Substitutions in a nanobody against an ABM domain-containing protein

The target is an ABM domain-containing protein from Alphaproteobacteria: MQPDDDRGPVLIEIEYRVEPARLAEFVSALRRFKSVRQRDGAIRWDVWEDVAEPGRVVETFVVESWVEHQRQHARVTRADQLDQETLHTFQLGGRPPVVRHLLRPS

The starting nanobody, numbered sequentially and not by an antibody scheme: QVQLVESGGGLVQPGGSLRLSCAASRSGVLDGRAGWYRQAPGKERESVASHLANGATLYADSVKGRFTISRDNAKNTVYLQMNSLKPEDTAVYYCTTPDWFYYEWSWGQGTQVTVSS

Predicted complex (target, then binder):
Amino acid sequence: MQPDDDRGPVLIEIEYRVEPARLAEFVSALRRFKSVRQRDGAIRWDVWEDVAEPGRVVETFVVESWVEHQRQHARVTRADQLDQETLHTFQLGGRPPVVRHLLRPS
Amino acid sequence: QVQLVESGGGLVQPGGSLRLSCAASRSGVLDGRAGWYRQAPGKERESVASHLANGATLYADSVKGRFTISRDNAKNTVYLQMNSLKPEDTAVYYCTTPDWFYYEWSWGQGTQVTVSS
Repeated sequence: MQPDDDRGPVLIEIEYRVEPARLAEFVSALRRFKSVRQRDGAIRWDVWEDVAEPGRVVETFVVESWVEHQRQHARVTRADQLDQETLHTFQLGGRPPVVRHLLRPS
Repeated sequence: QVQLVESGGGLVQPGGSLRLSCAASRSGVLDGRAGWYRQAPGKERESVASHLANGATLYADSVKGRFTISRDNAKNTVYLQMNSLKPEDTAVYYCTTPDWFYYEWSWGQGTQVTVSS
């Protein structure tokens, strides 16, 4: 997906697969990461677990303007990168989390 | 938006060595996490080696002791040194790094490594 300046809002969905026994620990870590997303321009942040597939967790948030996202993105720090790497240590299967970018139909 | 270009693949005999390179289009892109994945025909893409933002390295069990990931931040390049190659290492090798702007991972086009006698 290639968002442009007038394409918003964008719903971001990030799917994680984590060990069910570690789910509470992962959700706590993900909630602490919320502030990083918000500093990067995210709103309406939430986390969801799949009722049918234990360990499947979806993080969702909205970026209202890609221009504003770009402006806020300059605040990402090395510490933020390390925190994201810590979140990714929970991901099973050695693959990155699956990400989708969704737009409202025009 | 970040472009990654892999190179250094080729045909090599069992027991041989290859060095793969991954060049990034912008400086600083590979300073955080960067990694190598591979995909053999009919199989799913799998992690091979990763260089983390804190300097730690991770390796798949199947390549430990044989493969070494390294990086040269001045050249915006990550390397995979592959020694003692085996036929089961035959795959297309991809490099990847998180793209924070898009909340996803950027991938290169891949470089073919073929190990056969």

Every structure and every effect on binding described here comes from computation, not from experiment.

Problem: What happens when the first step changes tryptophan 100 to arginine in the nanobody's CDR3?

Solution: The variant is predicted to bind far more weakly. Trp100 rests against the target's Phe33, His73, Val76, Asp80, Gln81 and Gln84, whereas with arginine the nanobody cannot be placed reliably. A flexible, charged side chain probably suits this partly hydrophobic patch less well than a broad ring. The starting design remains the template, the best design so far, on which each step builds.

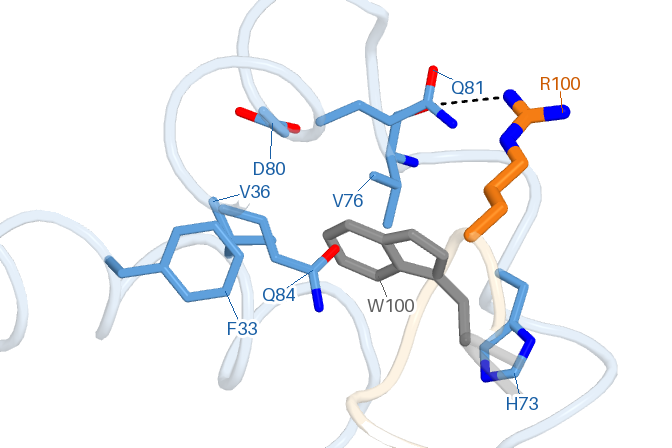
Tryptophan 100 to arginine, with the old side chain in gray, the new in orange, and target residues including Phe33, His73 and Val76 in blue. Each close-up shows one of several predicted models, with close polar atoms joined by dashes; only those that persist from model to model count as bonds in the text.

Problem: What if leucine 52 to phenylalanine, in CDR2, accompanies tryptophan 100 to arginine?

Solution: This pair scores far below the template. Leu52 lies against the target's Glu85, but no dependable complex shows where phenylalanine would go. Since Arg100 is already very costly alone, the step says little about position 52.

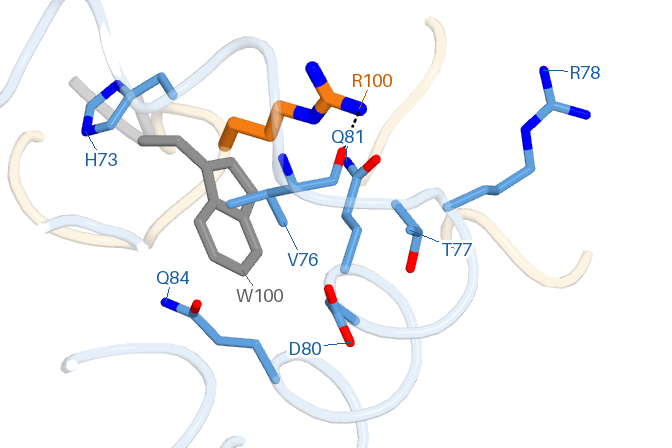
Tryptophan 100 to arginine, near the target's His73, Val76 and Gln81.

Problem: How does the nanobody fare with alanine 53 to glycine in CDR2 and tyrosine 103 to asparagine in CDR3?

Solution: It is expected to be a much weaker binder, and its placement is uncertain. In the template, Ala53 touches the target's Leu82 and hydrogen-bonds through its backbone to Arg78 and Glu85. The nanobody's Tyr103 nestles among the target's Ile12, Phe61, Val63, Trp66 and His69, with hydrogen bonds to Asp40 and His69. Asparagine is probably too small for that space, although glycine may also loosen CDR2.

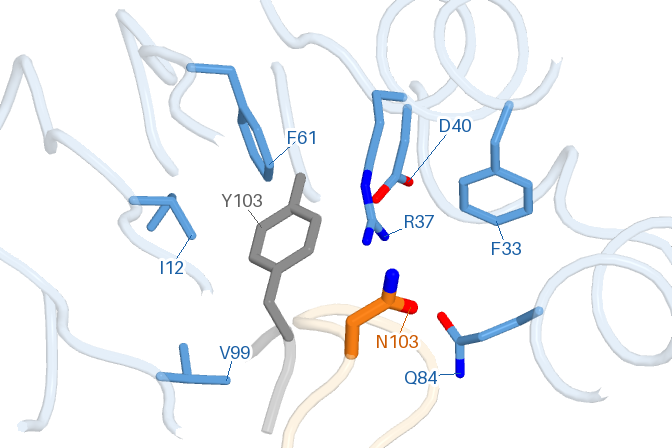
Tyrosine 103 to asparagine, overlaid on the template's pose, with the target's Ile12, Asp40 and Phe61.

Problem: What follows from aspartate 31 to glutamine in CDR1, together with alanine 53 to lysine?

Solution: The pair is predicted to diminish binding. Asp31 only grazes the target's Arg78, which also bonds to the backbone of the nanobody's Ala53. Removing a negative charge and adding a positive one near this arginine may be unfavorable, but there is no trustworthy model of the complex to check.

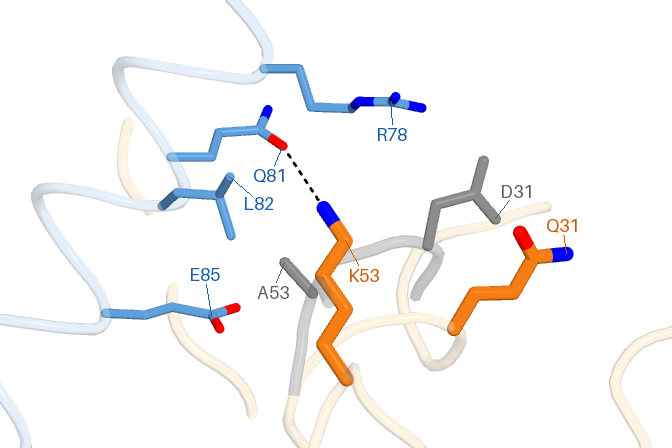
Alanine 53 to lysine and aspartate 31 to glutamine, with the target's Arg78, Leu82 and Glu85.

Problem: How do tryptophan 100 to leucine and glutamate 104 to serine, both in CDR3, compare with the template?

Solution: They are predicted to be harmless but bring no gain, so the template stays. Leu100 keeps the tryptophan's target contacts except Gln81, and Ser104 keeps the target's Val99 while losing His101. Elsewhere, framework Glu44 gains a salt bridge to the target's Arg95, and the nanobody's Tyr103 loses its bond to the target's Asp40. In this setting, a smaller hydrophobic residue appears adequate at position 100.

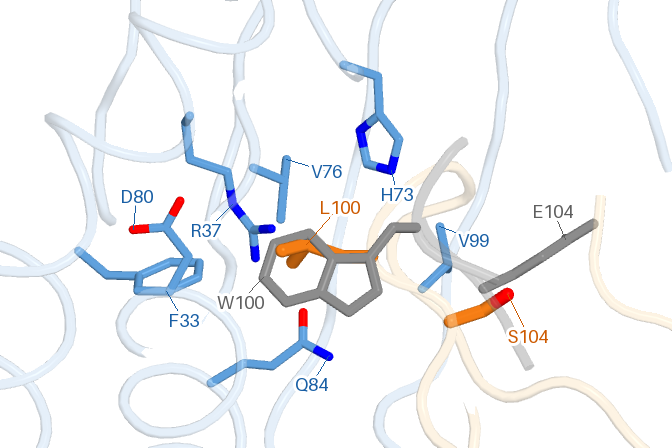
Tryptophan 100 to leucine and glutamate 104 to serine, with the target's Phe33, Val76 and Val99.

Problem: What is the effect of leucine 52 to tyrosine with tryptophan 100 to methionine?

Solution: The design scores far below the template and has no convincing bound arrangement. Methionine resembles the leucine just tolerated at position 100, which casts suspicion on a bulky Tyr52 beside the target's Glu85. Neither substitution is tested alone, however.

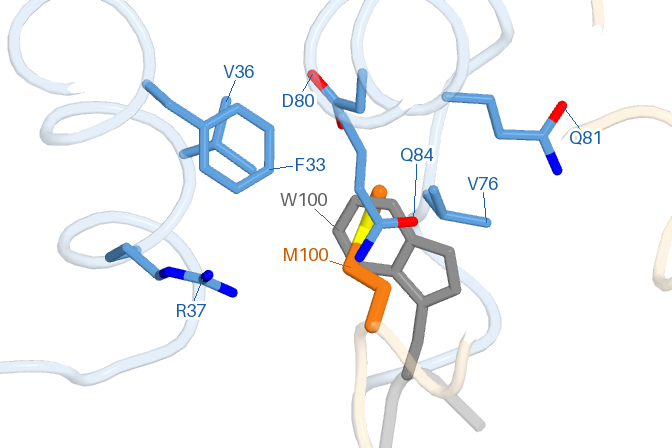
Tryptophan 100 to methionine, near the target's Phe33, Val76 and Gln84.

Problem: How does CDR3 respond to tyrosine 102 to asparagine plus tyrosine 103 to leucine?

Solution: This step is predicted to be very harmful. The template's Tyr102 touches the target's Pro3 and Trp66, while its neighbor reaches the target's Ile12 and Phe61. Both rings disappear, and leucine cannot supply tyrosine's side-chain hydrogen bonds. These losses may be why the variant finds no clear position on the target.

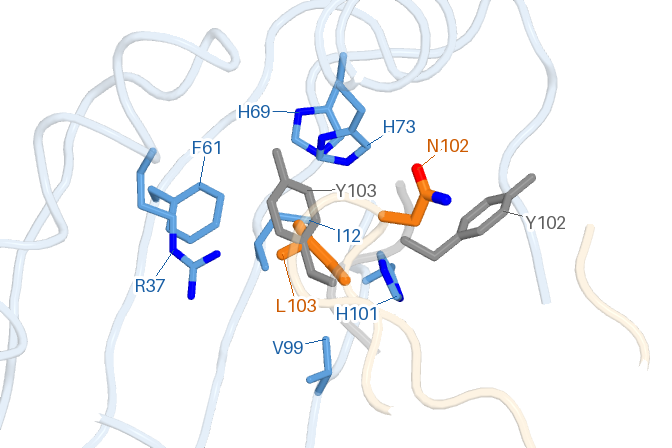
Tyrosine 103 to leucine and tyrosine 102 to asparagine, with the target's Ile12, Phe61 and His69.

Problem: What comes of arginine 33 to tyrosine in CDR1 and phenylalanine 101 to leucine in CDR3?

Solution: The variant is predicted to bind more tightly and becomes the template. Tyr33 lies against the target's Glu85, as arginine did, and adds a backbone hydrogen bond to it. Leu101 gives up the target's Trp66 but still touches Gln70 and His73 and keeps a backbone bond to His69. Framework Ser47 now meets the target's Leu92 and Gly93, while the nanobody's Trp100 leaves the target's Phe33 and Asp80. The gain may reflect this wider adjustment, and neither substitution can claim it alone.

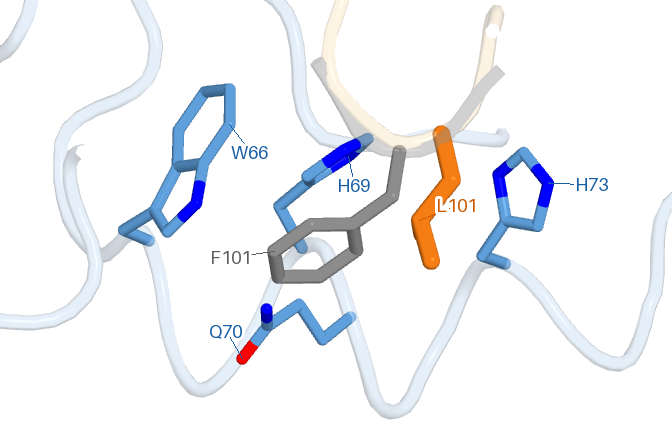
Phenylalanine 101 to leucine, with the target's Trp66, His69, Gln70 and His73.

Problem: What does tyrosine 33 to phenylalanine do on its own?

Solution: It scores level with the template and is not kept. Phe33 preserves the packing and backbone bond with the target's Glu85 and also reaches His88. The tyrosine hydroxyl therefore seems dispensable.

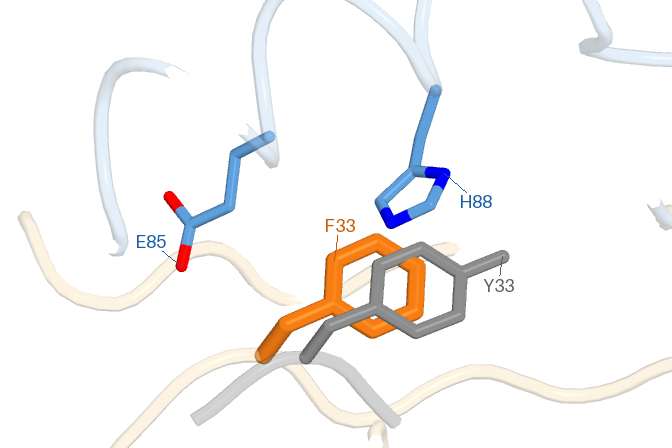
Tyrosine 33 to phenylalanine, beside the target's Glu85 and His88.

Problem: What if CDR3 takes tryptophan 100 to threonine and tyrosine 103 to arginine?

Solution: A much weaker binder is expected, with no reliable placement. The step removes the ring that meets the target's Gln81 and Gln84, and also the one among its Ile12, Phe61 and Trp66. Arg103 could in principle pair with the target's Asp40, but those hydrophobic surroundings probably disfavor a charge.

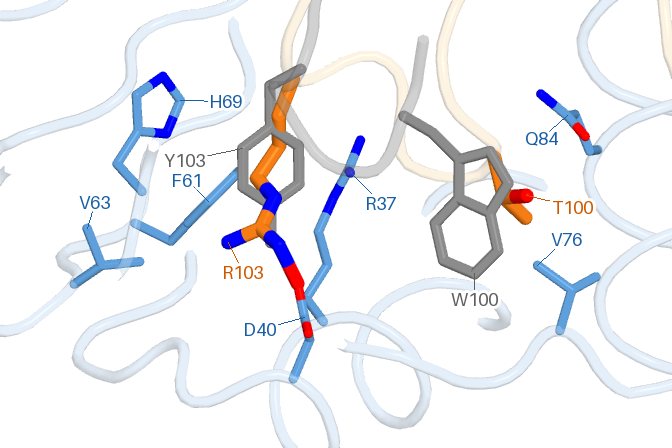
Tyrosine 103 to arginine and tryptophan 100 to threonine, with the target's Asp40, Phe61 and Gln84.

Problem: How does tyrosine 33 to phenylalanine fare alongside tyrosine 102 to arginine?

Solution: Predicted binding is essentially unchanged, and the template stays. Phe33 touches the target's Glu85 and His88, though without the backbone bond. Arg102 loses the tyrosine's contacts with the target's Trp66 and Gln70 but retains Gln2 and the backbone bond to His101, which needs no ring.

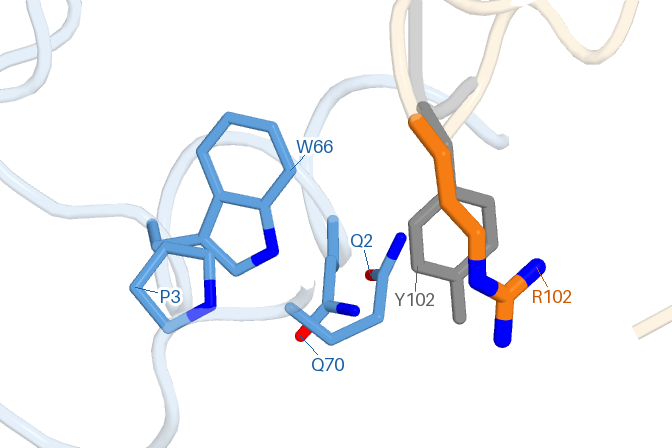
Tyrosine 102 to arginine, with the target's Gln2, Trp66 and Gln70.

Problem: What results from alanine 53 to isoleucine and tryptophan 100 to tyrosine?

Solution: Together they are predicted to boost binding, and both enter the template. Where Ala53 offers only a backbone bond to the target's Glu85, Ile53 also bonds to the target's Arg78 and presses against Arg78, Gln81, Leu82 and Glu85. Tyr100 keeps the target's Gln81 and Gln84, adds Glu85 and His88, and hydrogen-bonds to that histidine. Both appear to cover this helical surface more fully, so the credit cannot be divided.

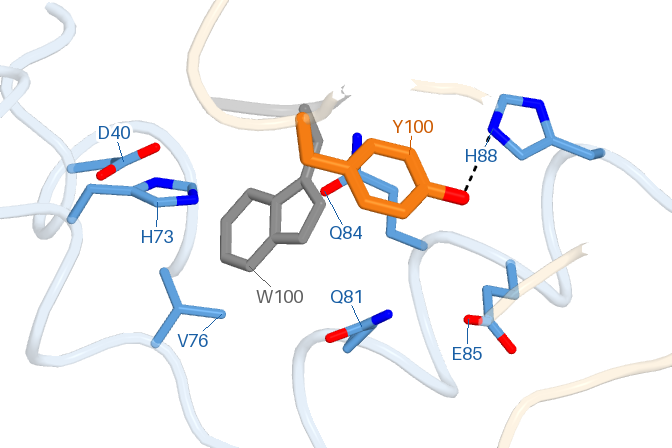
Tryptophan 100 to tyrosine, with the target's Gln81, Gln84, Glu85 and His88.

Problem: How does leucine 101 to isoleucine affect the design?

Solution: It is predicted to be harmless, without displacing the template. Ile101 holds the backbone bond to the target's His69 and the contact with His73, but no longer reaches Gln70. That contact seems to matter little.

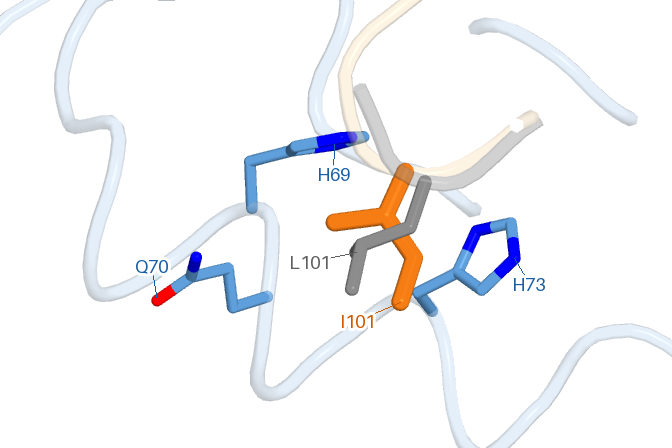
Leucine 101 to isoleucine, beside the target's His69, Gln70 and His73.

Problem: What happens with leucine 52 to lysine and tyrosine 100 to aspartate?

Solution: The variant is predicted to bind far more weakly, and no credible complex emerges. In the template, Leu52 sits against the target's Leu82 and Thr89, probably a poor setting for a charge. Asp100 lacks the ring that meets the target's His88 and may be repelled by Glu85. Either substitution could be responsible.

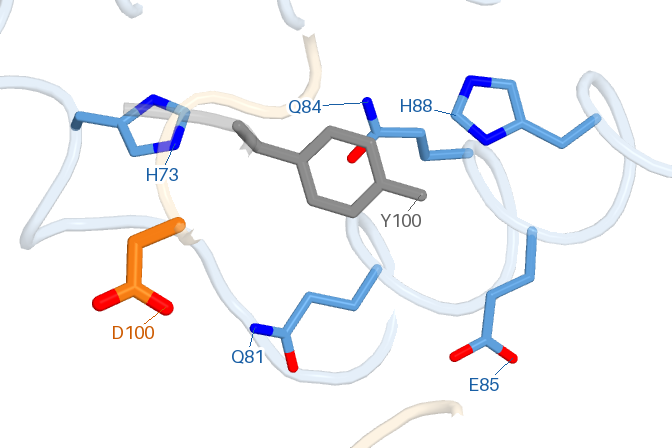
Tyrosine 100 to aspartate, with the target's Gln84, Glu85 and His88.

Problem: Where do isoleucine 53 to leucine and tyrosine 102 to phenylalanine leave the design?

Solution: It scores about the same as the template, which is retained. Leu53 still touches the target's Arg78 and Gln81 but loses the packing on Leu82 and Glu85 and the bond to Arg78. Phe102 keeps the target's Trp66 and the backbone bond to His101. These conservative replacements seem tolerable, even though the nanobody's Tyr100 loses its bond to the target's His88.

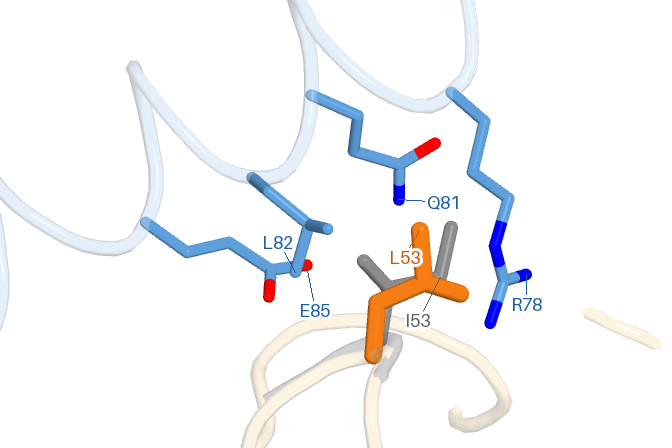
Isoleucine 53 to leucine, with the target's Arg78, Gln81, Leu82 and Glu85.

Problem: What does leucine 52 to glycine do on its own?

Solution: It is predicted to be harmful. Gly52 makes a backbone bond to the target's Glu85 but has no side chain to cover Leu82 and Thr89. Nearby, the nanobody's Asn54 loses the target's Leu82, and Tyr33 loses its bond to the target's Glu85. Leucine probably both contributes packing and steadies its neighbors.

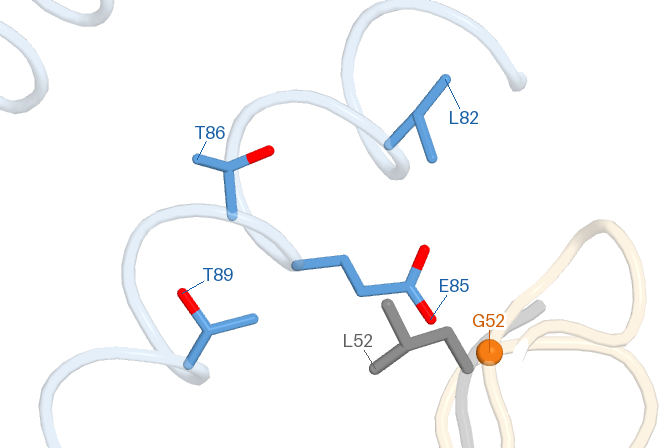
Leucine 52 to glycine, with the target's Leu82, Glu85 and Thr89.

Problem: What does tyrosine 102 to arginine do on its own?

Solution: It is predicted to be helpful, and this variant becomes the template. Arg102 keeps the backbone bond to the target's His101 and gives up Trp66, while the nanobody's Leu101 gains contact with the target's His69. These small changes do not clearly explain the gain. The same substitution made no difference alongside Phe33 in an earlier template, so its value appears to depend on context.

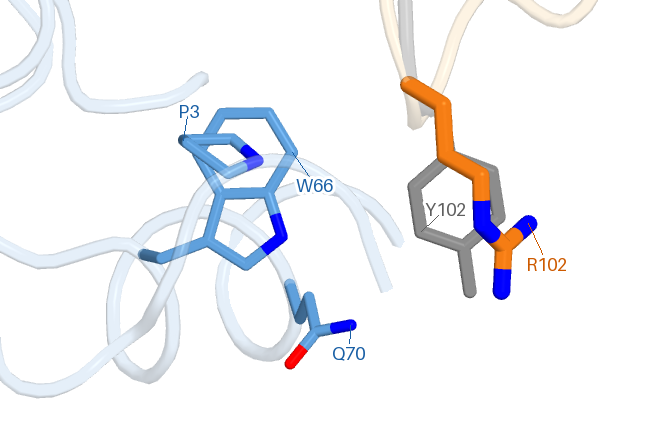
Tyrosine 102 to arginine, near the target's Pro3, Trp66 and Gln70.

Problem: How do asparagine 54 to threonine, in CDR2, and tyrosine 100 to arginine fare together?

Solution: They score below the template. Asn54 leans on the target's Leu82, which threonine only brushes. Arg100 reaches the target's Val76 and hydrogen-bonds to Gln84, but abandons Gln81, Glu85 and His88. The nanobody's Leu52 also slips off the target's Leu82 and Thr89, so thinner coverage of the helix is a plausible cause.

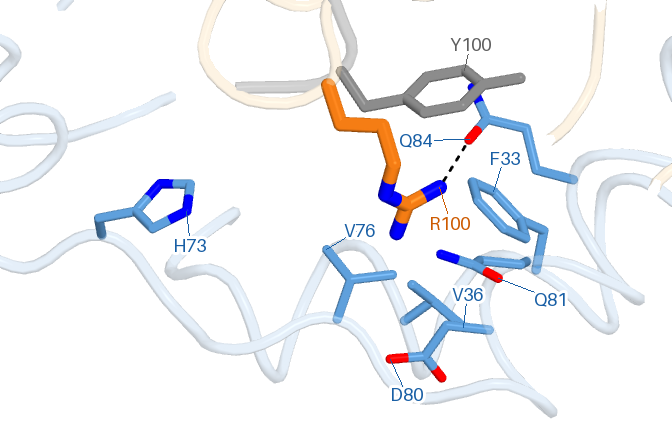
Tyrosine 100 to arginine, with the target's Val76, Gln81 and Gln84.

Problem: What if CDR2 takes leucine 52 to asparagine and leucine 58 to tyrosine?

Solution: The design is expected to be a far weaker binder, and it shifts on the target. Asn52 keeps the target's Thr89 but loses Leu82, while position 58 moves from the target's Thr89 to Gly93 and Gly94. The nanobody's Tyr33 stops resting on the target's Glu85 and His88. New polar contacts, including a salt bridge from Asp31 to the target's Arg78, apparently do not make up for the lost packing.

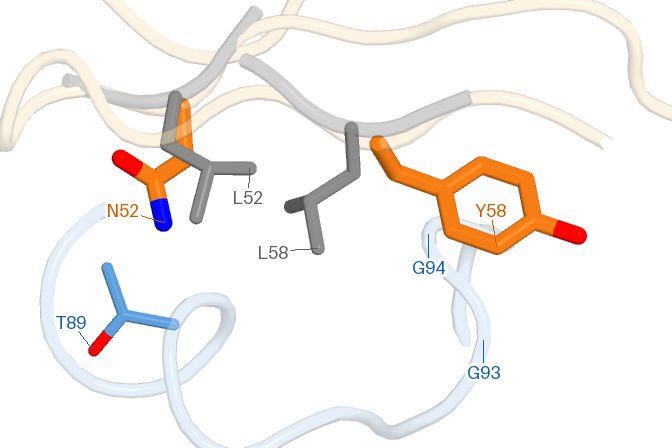
Leucine 52 to asparagine and leucine 58 to tyrosine, with the template overlaid on the new pose, near the target's Thr89, Gly93 and Gly94.

The best design overall carries arginine 33 to tyrosine, alanine 53 to isoleucine, tryptophan 100 to tyrosine, phenylalanine 101 to leucine and tyrosine 102 to arginine. It is predicted to bind far more tightly than the starting nanobody, with moderate confidence in the modelled interface.

Its sequence: QVQLVESGGGLVQPGGSLRLSCAASRSGVLDGYAGWYRQAPGKERESVASHLINGATLYADSVKGRFTISRDNAKNTVYLQMNSLKPEDTAVYYCTTPDYLRYEWSWGQGTQVTVSS

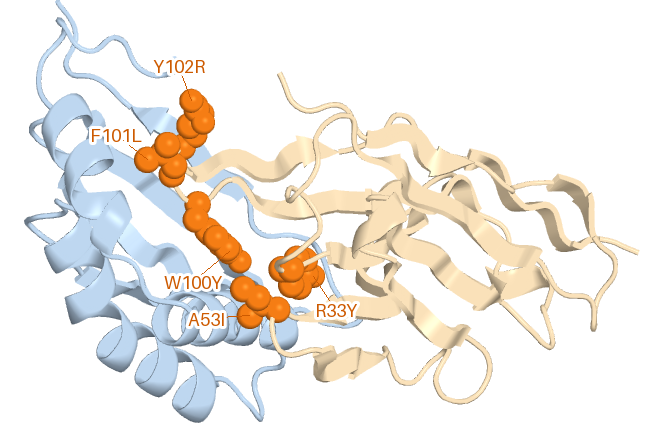
The whole final complex, with the target in pale blue, the nanobody in pale orange and the substituted side chains as orange spheres.

The predictions favor a binder that covers the target's helical surface from Arg78 to Thr89 with uncharged side chains. On the nanobody, that means an aromatic ring at 33, leucine at 52, isoleucine or leucine at 53, and tyrosine at 100, although much of this evidence comes from paired substitutions. They also favor keeping Tyr103 against the target's Ile12, Phe61, Trp66 and His69. Nanobody positions 101 and 102 supply backbone bonds to the target's His69 and His101 and allow more freedom: leucine or isoleucine serves at 101, and arginine is preferred at 102 in the best design.

The predictions argue against a charged residue at nanobody position 100 and against removing the side chain at 52. Every other replacement of Leu52, every replacement of Tyr103, and lysine at 53 also score below their templates. These are best avoided, with the caution that each is tested only alongside another substitution.